Target, the phosphate transport accessory protein PhoU from Pseudomonas sp. IPO3749: METRHIGNQVRVMIHDALDAFARLDVDQALRVLLADADIDREYQSATRTLMTYMIEDPRHISRVINVMWVLRSLERIGDHARNISEQVIYMVKGLDVRHTSVDEIEQKVQR

Starting design, a 63-residue minibinder: DFASIVMEDIREILRDIKKIIKNAIKVNPPSSRPVKKILRKVAEEIDVIEEALDEIEEEDDDD

This is the structural model for those sequences.
Amino acid sequence: METRHIGNQVRVMIHDALDAFARLDVDQALRVLLADADIDREYQSATRTLMTYMIEDPRHISRVINVMWVLRSLERIGDHARNISEQVIYMVKGLDVRHTSVDEIEQKVQR
Amino acid sequence: DFASIVMEDIREILRDIKKIIKNAIKVNPPSSRPVKKILRKVAEEIDVIEEALDEIEEEDDDD
């Protein structure tokens, strides 16, 4: 189930972001940033699945709304893990990457 | 029922996240202040998820 997968990814992201913070590990912080992009794709896929479920049986509308709250808040936890990893990059490299694409961040960090 | 399976797995995941952030807040030095602010926001999102799961569970009980 996509919701379980997203939840597991978010759990790993939080753990890895905090581990990267404790170790000042920029490479691990970058991996967390990349995982956030995967969460966005998984969220869109889960939304499509929920829409199909609701169309098949409209009696599920209330349940679908609550599952969408779960998914949205899981995605927001992923965003927070990203924010922690951005803090690591700032502390180690002096780079403020909050509005920078992951590709640009990788280039700047490797210099 | 897809909701029932998702609820059990999600509650376990949330327990793990709560444990991870509680330990991080407890042991982190003062330089971790921005991270502690972020972790409090994570706790707020967990509360939102738990409320949504409770609503799903109440709906299942009302059939």

The site is a mostly helical face of PhoU. The binder's first helix runs along target T3, R4, R11, H15 and L18, while its second follows the target from I84 and H80 through V70 to N66 and S62. All structures and binding effects here are computed, so they may be mistaken. Each candidate is compared with the parent, meaning the best design so far.

## Candidate 1: F2M

With F2M, the binder is predicted to bind the target far less tightly. Binder F2 sits in the N-terminal loop and packs against target L50. With methionine there, the complex has no reliable pose, so there are no new contacts to compare. The rigid ring may seat this end better than a flexible chain can.

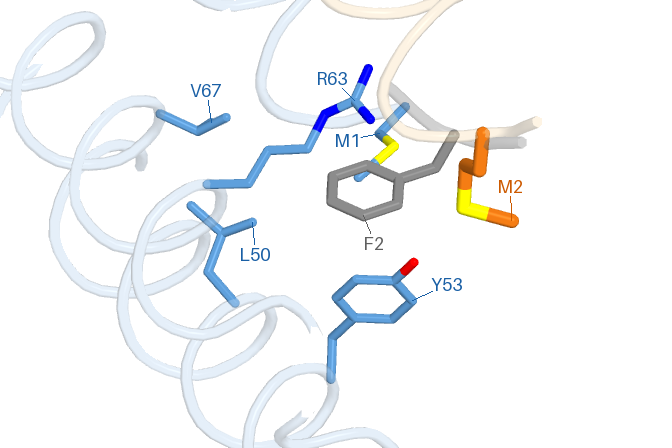
F2M near target M1, L50, Y53, R63 and V67, with the old side chain gray, the new one orange and target residues blue. Here and below, any dashes link polar atoms that lie close in one sampled model; only those that persist from model to model count as bonds in the text.

## Candidate 2: I10L

Under I10L, predicted affinity holds about steady. In the first helix, isoleucine rests on target T3, whereas leucine only grazes T3, G7 and V70. This looks like a loose fit in which branching matters little. The starting design remains the parent.

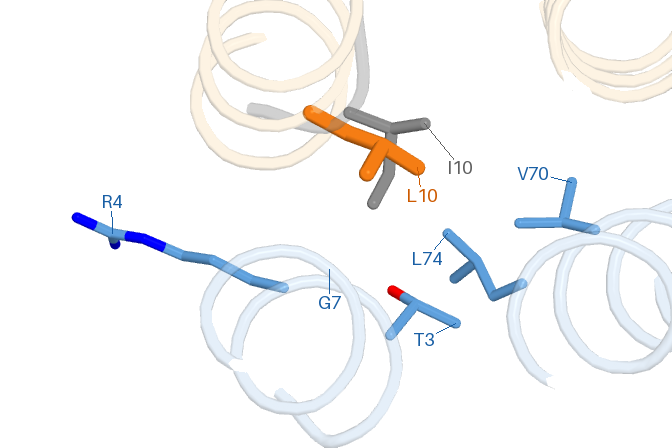
I10L beside target T3, R4, G7, V70 and L74.

## Candidate 3: I38V

As long as I38V is included, the binder is expected to underperform the parent by a wide margin. Binder I38, in the second helix, packs against target H80, N83 and I84. The shorter valine keeps H80 and I84 but misses N83, and binder I13 also loses target N8 and R11. Reach may matter here, though new contacts appear elsewhere and the full cost is hard to explain.

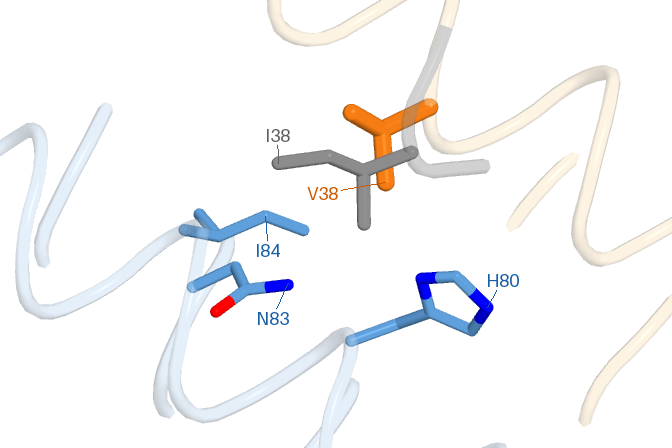
I38V with target H80, N83 and I84.

## Candidate 4: I38N

I'd call I38N a predicted winner for binding the target. Asparagine keeps all three of isoleucine's packing partners and adds hydrogen bonds to target H80 and N83, while binder L39 picks up target I84. Two of those three partners are polar, so a side chain with a polar end plausibly suits them better than pure hydrocarbon. I38N is carried forward as the new parent.

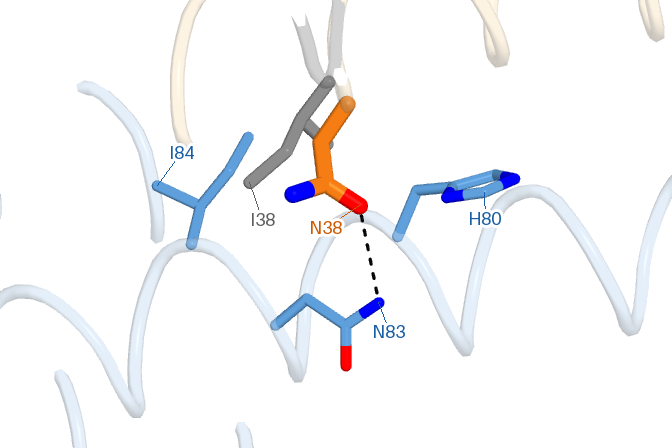
I38N against target H80, N83 and I84.

## Candidate 5: N38Y

N38Y probably makes little difference to predicted binding. Tyrosine packs on target N83 and I84 but gives up H80 and both hydrogen bonds, so those bonds are apparently not essential. The ring's larger surface may compensate, as may a new contact between binder V42 and target I14. N38 stays.

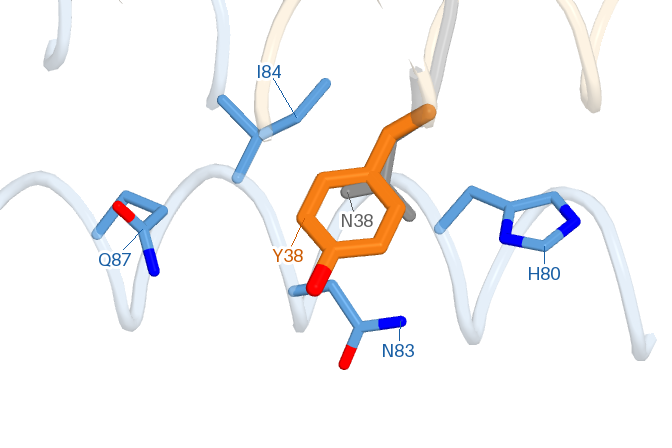
N38Y among target H80, N83, I84 and Q87.

## Candidate 6: E45Y

With E45Y, the modelled binder appears to bind about as tightly as the parent. Midway along the second helix, E45 hydrogen-bonds to target S73, forms a salt bridge with R76, and packs on both and on I77. Tyrosine loses the polar links but keeps the packing and extends it to H80. Either the trade is even or those links are worth little.

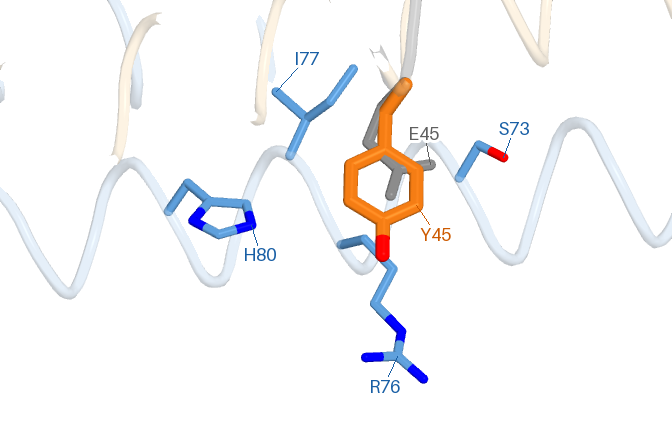
E45Y alongside target S73, R76, I77 and H80.

## Candidate 7: E45M

Under E45M, computed affinity goes down. Methionine keeps only target R76 and I77 as packing partners. The missing salt bridge is an unlikely explanation, since tyrosine lacks it too. More telling may be the losses further along the helix, where binder I49 comes off target V70 and L74, and binder A52 off target N66.

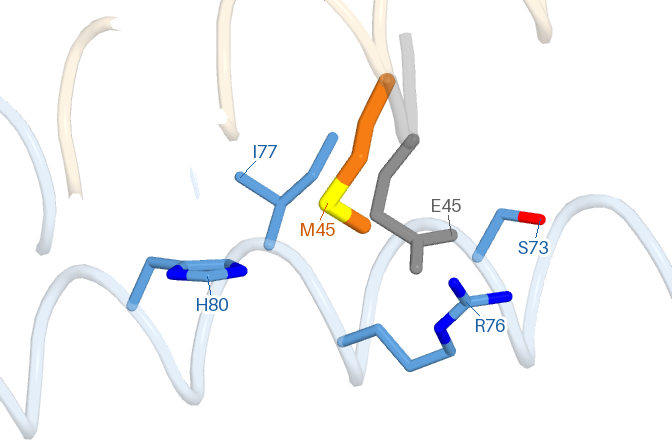
E45M next to target S73, R76, I77 and H80.

## Candidate 8: A52D

With A52D included, the binder is predicted to underperform the parent. This second-helix alanine sits against target N66, while aspartate merely brushes W69 and V70. A carboxylate beside those nonpolar side chains probably sheds water without finding a partner. The neighbors suffer too: binder L53 loses target V70, and binder E55 loses target N66.

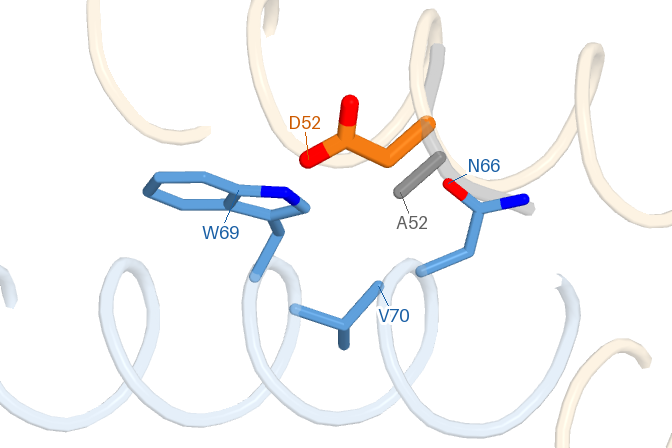
A52D near target N66, W69 and V70.

## Candidate 9: N38E

Going by the prediction, I'd call N38E neutral. Glutamate keeps the hydrogen bonds to target H80 and N83 and the packing on N83 and I84, dropping only the packing on H80. Its oxygens can accept hydrogen bonds much as asparagine's does, and the added charge brings no evident benefit. The parent keeps N38.

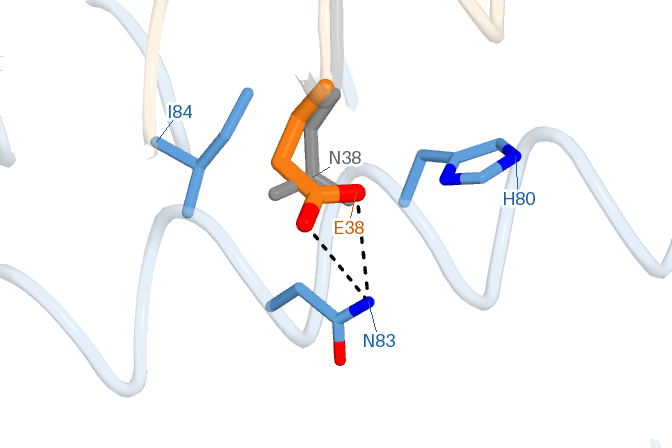
N38E facing target H80, N83 and I84.

## Candidate 10: I10T

I10T probably leaves predicted binding where it is. The smaller, more polar threonine trades isoleucine's packing on target T3 for faint contact with T3 and V70, while binder V6 regains T3. Together with leucine, this suggests position 10 contributes little directly.

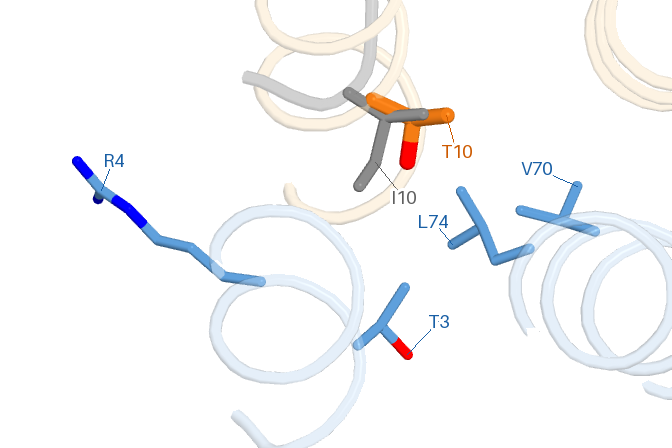
I10T with target T3, R4, V70 and L74.

## Candidate 11: N28M

With N28M, the binder is expected to bind about as tightly as before. From the loop between the helices, asparagine hardly reaches target F21 and A22, whereas methionine packs on F21, a natural nonpolar partner. However, binder P34 loses target Q87, and binder N38 loses its packing on target H80 and N83. These changes may cancel out.

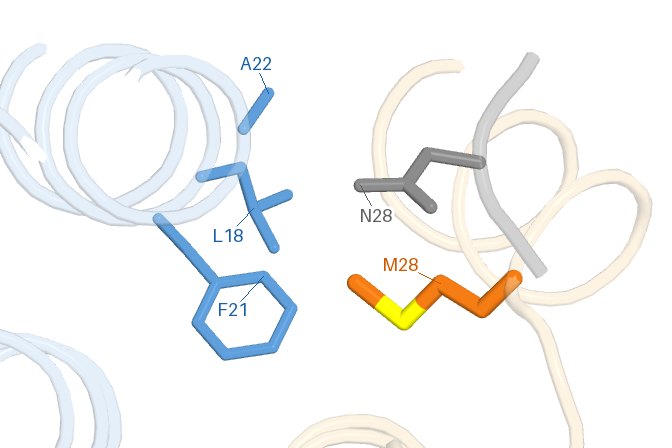
N28M by target L18, F21 and A22.

## Candidate 12: E45A

Under E45A, predicted affinity is essentially unchanged. Alanine touches only target I77, giving up the S73 hydrogen bond and the R76 salt bridge. This is the cleanest sign that those links add little, perhaps because water serves these polar groups nearly as well.

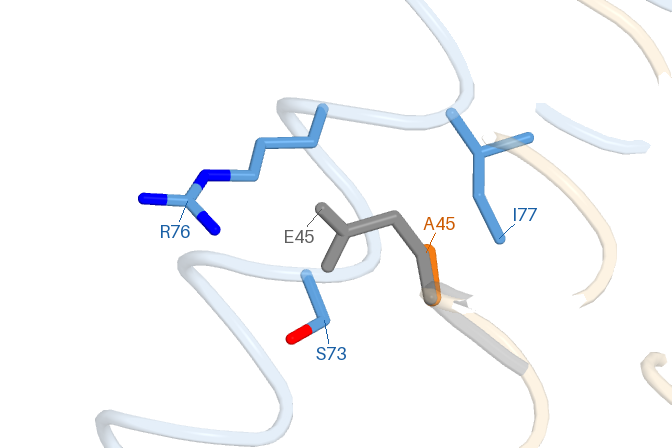
E45A opposite target S73, R76 and I77.

## Candidate 13: E55L

Carrying E55L, the binder is expected to track the parent closely. Late in the second helix, glutamate and leucine both pack on target N66. The contact seems not to need a charge, and leucine finds no nonpolar partner to exploit.

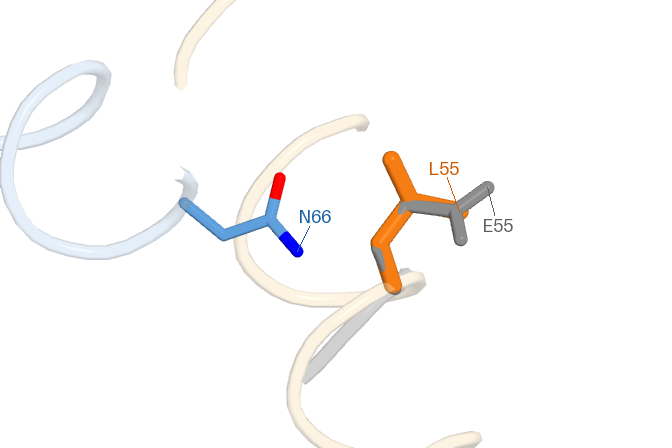
E55L beside target N66.

## Candidate 14: D1M

I'd call D1M a winner for predicted binding. The aspartate at the binder's N-terminus has no stable contact with the target, while methionine packs against L50, Y53, H60 and V64. A long, flexible, nonpolar chain can mold to this largely hydrophobic patch, which likely explains the gain. The parent now carries D1M/I38N.

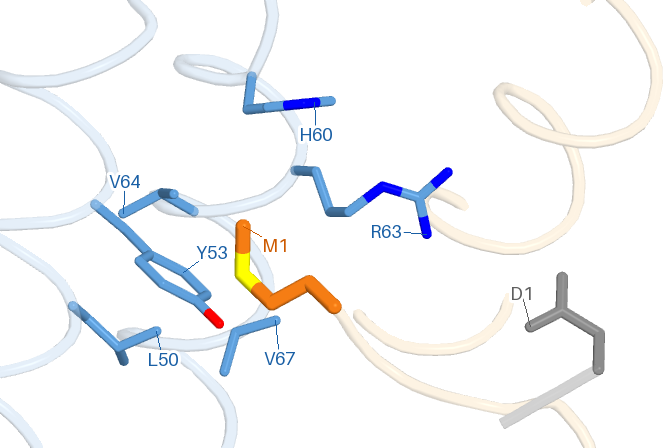
D1M near target L50, Y53, H60, R63, V64 and V67, with the old binder laid onto the new pose.

## Candidate 15: E59Q

E59Q probably has no real effect on computed binding. At the end of the second helix, glutamate packs on target S62 and hydrogen-bonds to it. Glutamine keeps the packing but bonds to the backbone of target R63 instead, which looks like an even exchange.

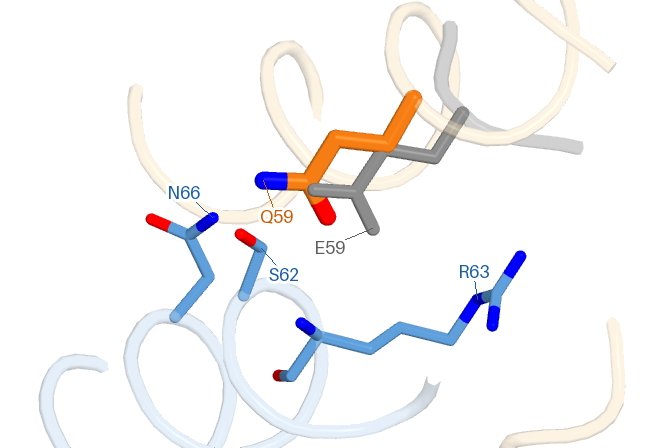
E59Q with target S62, R63 and N66.

## Candidate 16: E45H

With E45H, the binder appears in the model to bind about as tightly as the parent. Histidine retains packing on target R76 and I77 and replaces glutamate's S73 hydrogen bond and R76 salt bridge with a hydrogen bond to H80. Position 45 again looks permissive, with methionine the exception among those tried.

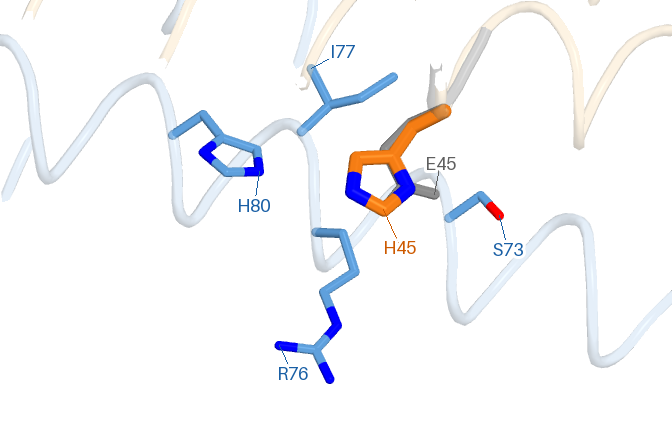
E45H among target S73, R76, I77 and H80.

## Candidate 17: D63E

Under D63E, predicted affinity holds steady. Neither acid makes a lasting contact with the target from the binder's C-terminal tail, so an extra methylene has little to act on.

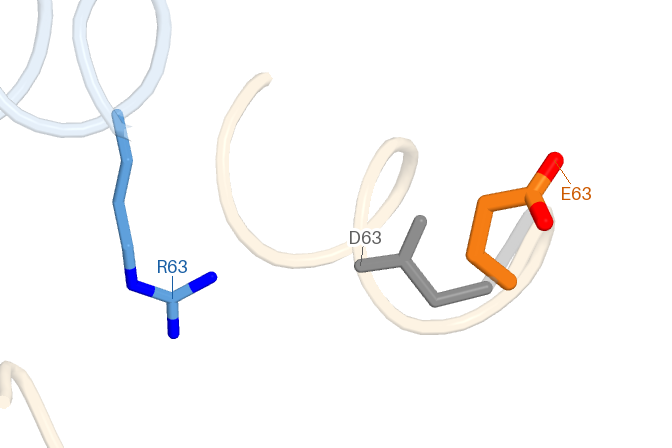
D63E at the binder's tail, with target R63.

## The best design and what the target wants

The best design is D1M/I38N, with a confidently modelled interface and better predicted binding than the start: MFASIVMEDIREILRDIKKIIKNAIKVNPPSSRPVKKNLRKVAEEIDVIEEALDEIEEEDDDD

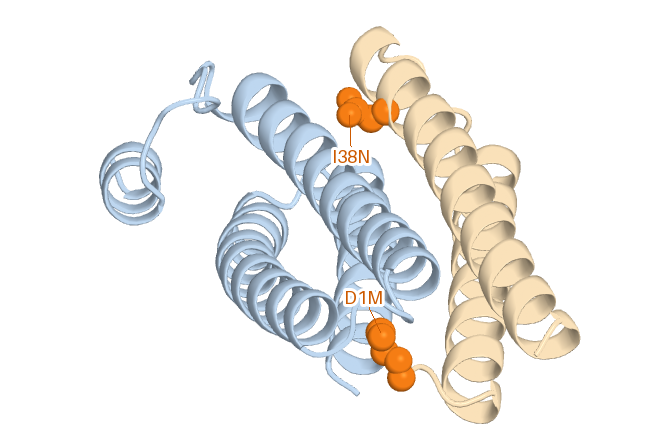
The final complex, with the target pale blue, the binder pale orange and the side chains changed from the start as orange spheres.

The predictions favor a nonpolar N-terminus, with binder M1 on the target's L50, Y53, H60 and V64 patch. Next to it they favor keeping the aromatic F2, which in the final model lies against target T3 and V67. At binder position 38, they favor a side chain that reaches target N83 and has a polar group: asparagine, glutamate and tyrosine fare about equally.

Between these sites, binder I13, I17, V35, L39, V42, I49 and L53 supply nonpolar packing, while binder D9, D16 and D60 pair with target R4, R11 and R63. None of these is substituted, so their importance is inferred from contacts alone. Binder positions 10, 28, 55, 59 and 63 tolerate the substitutions tried, and position 45 does not need its salt bridge.

The predictions argue most strongly against methionine at binder position 2 and the short valine at 38. They also disfavor methionine at 45 and aspartate at 52, where the small, uncharged alanine seems to let the second helix lie close to the target.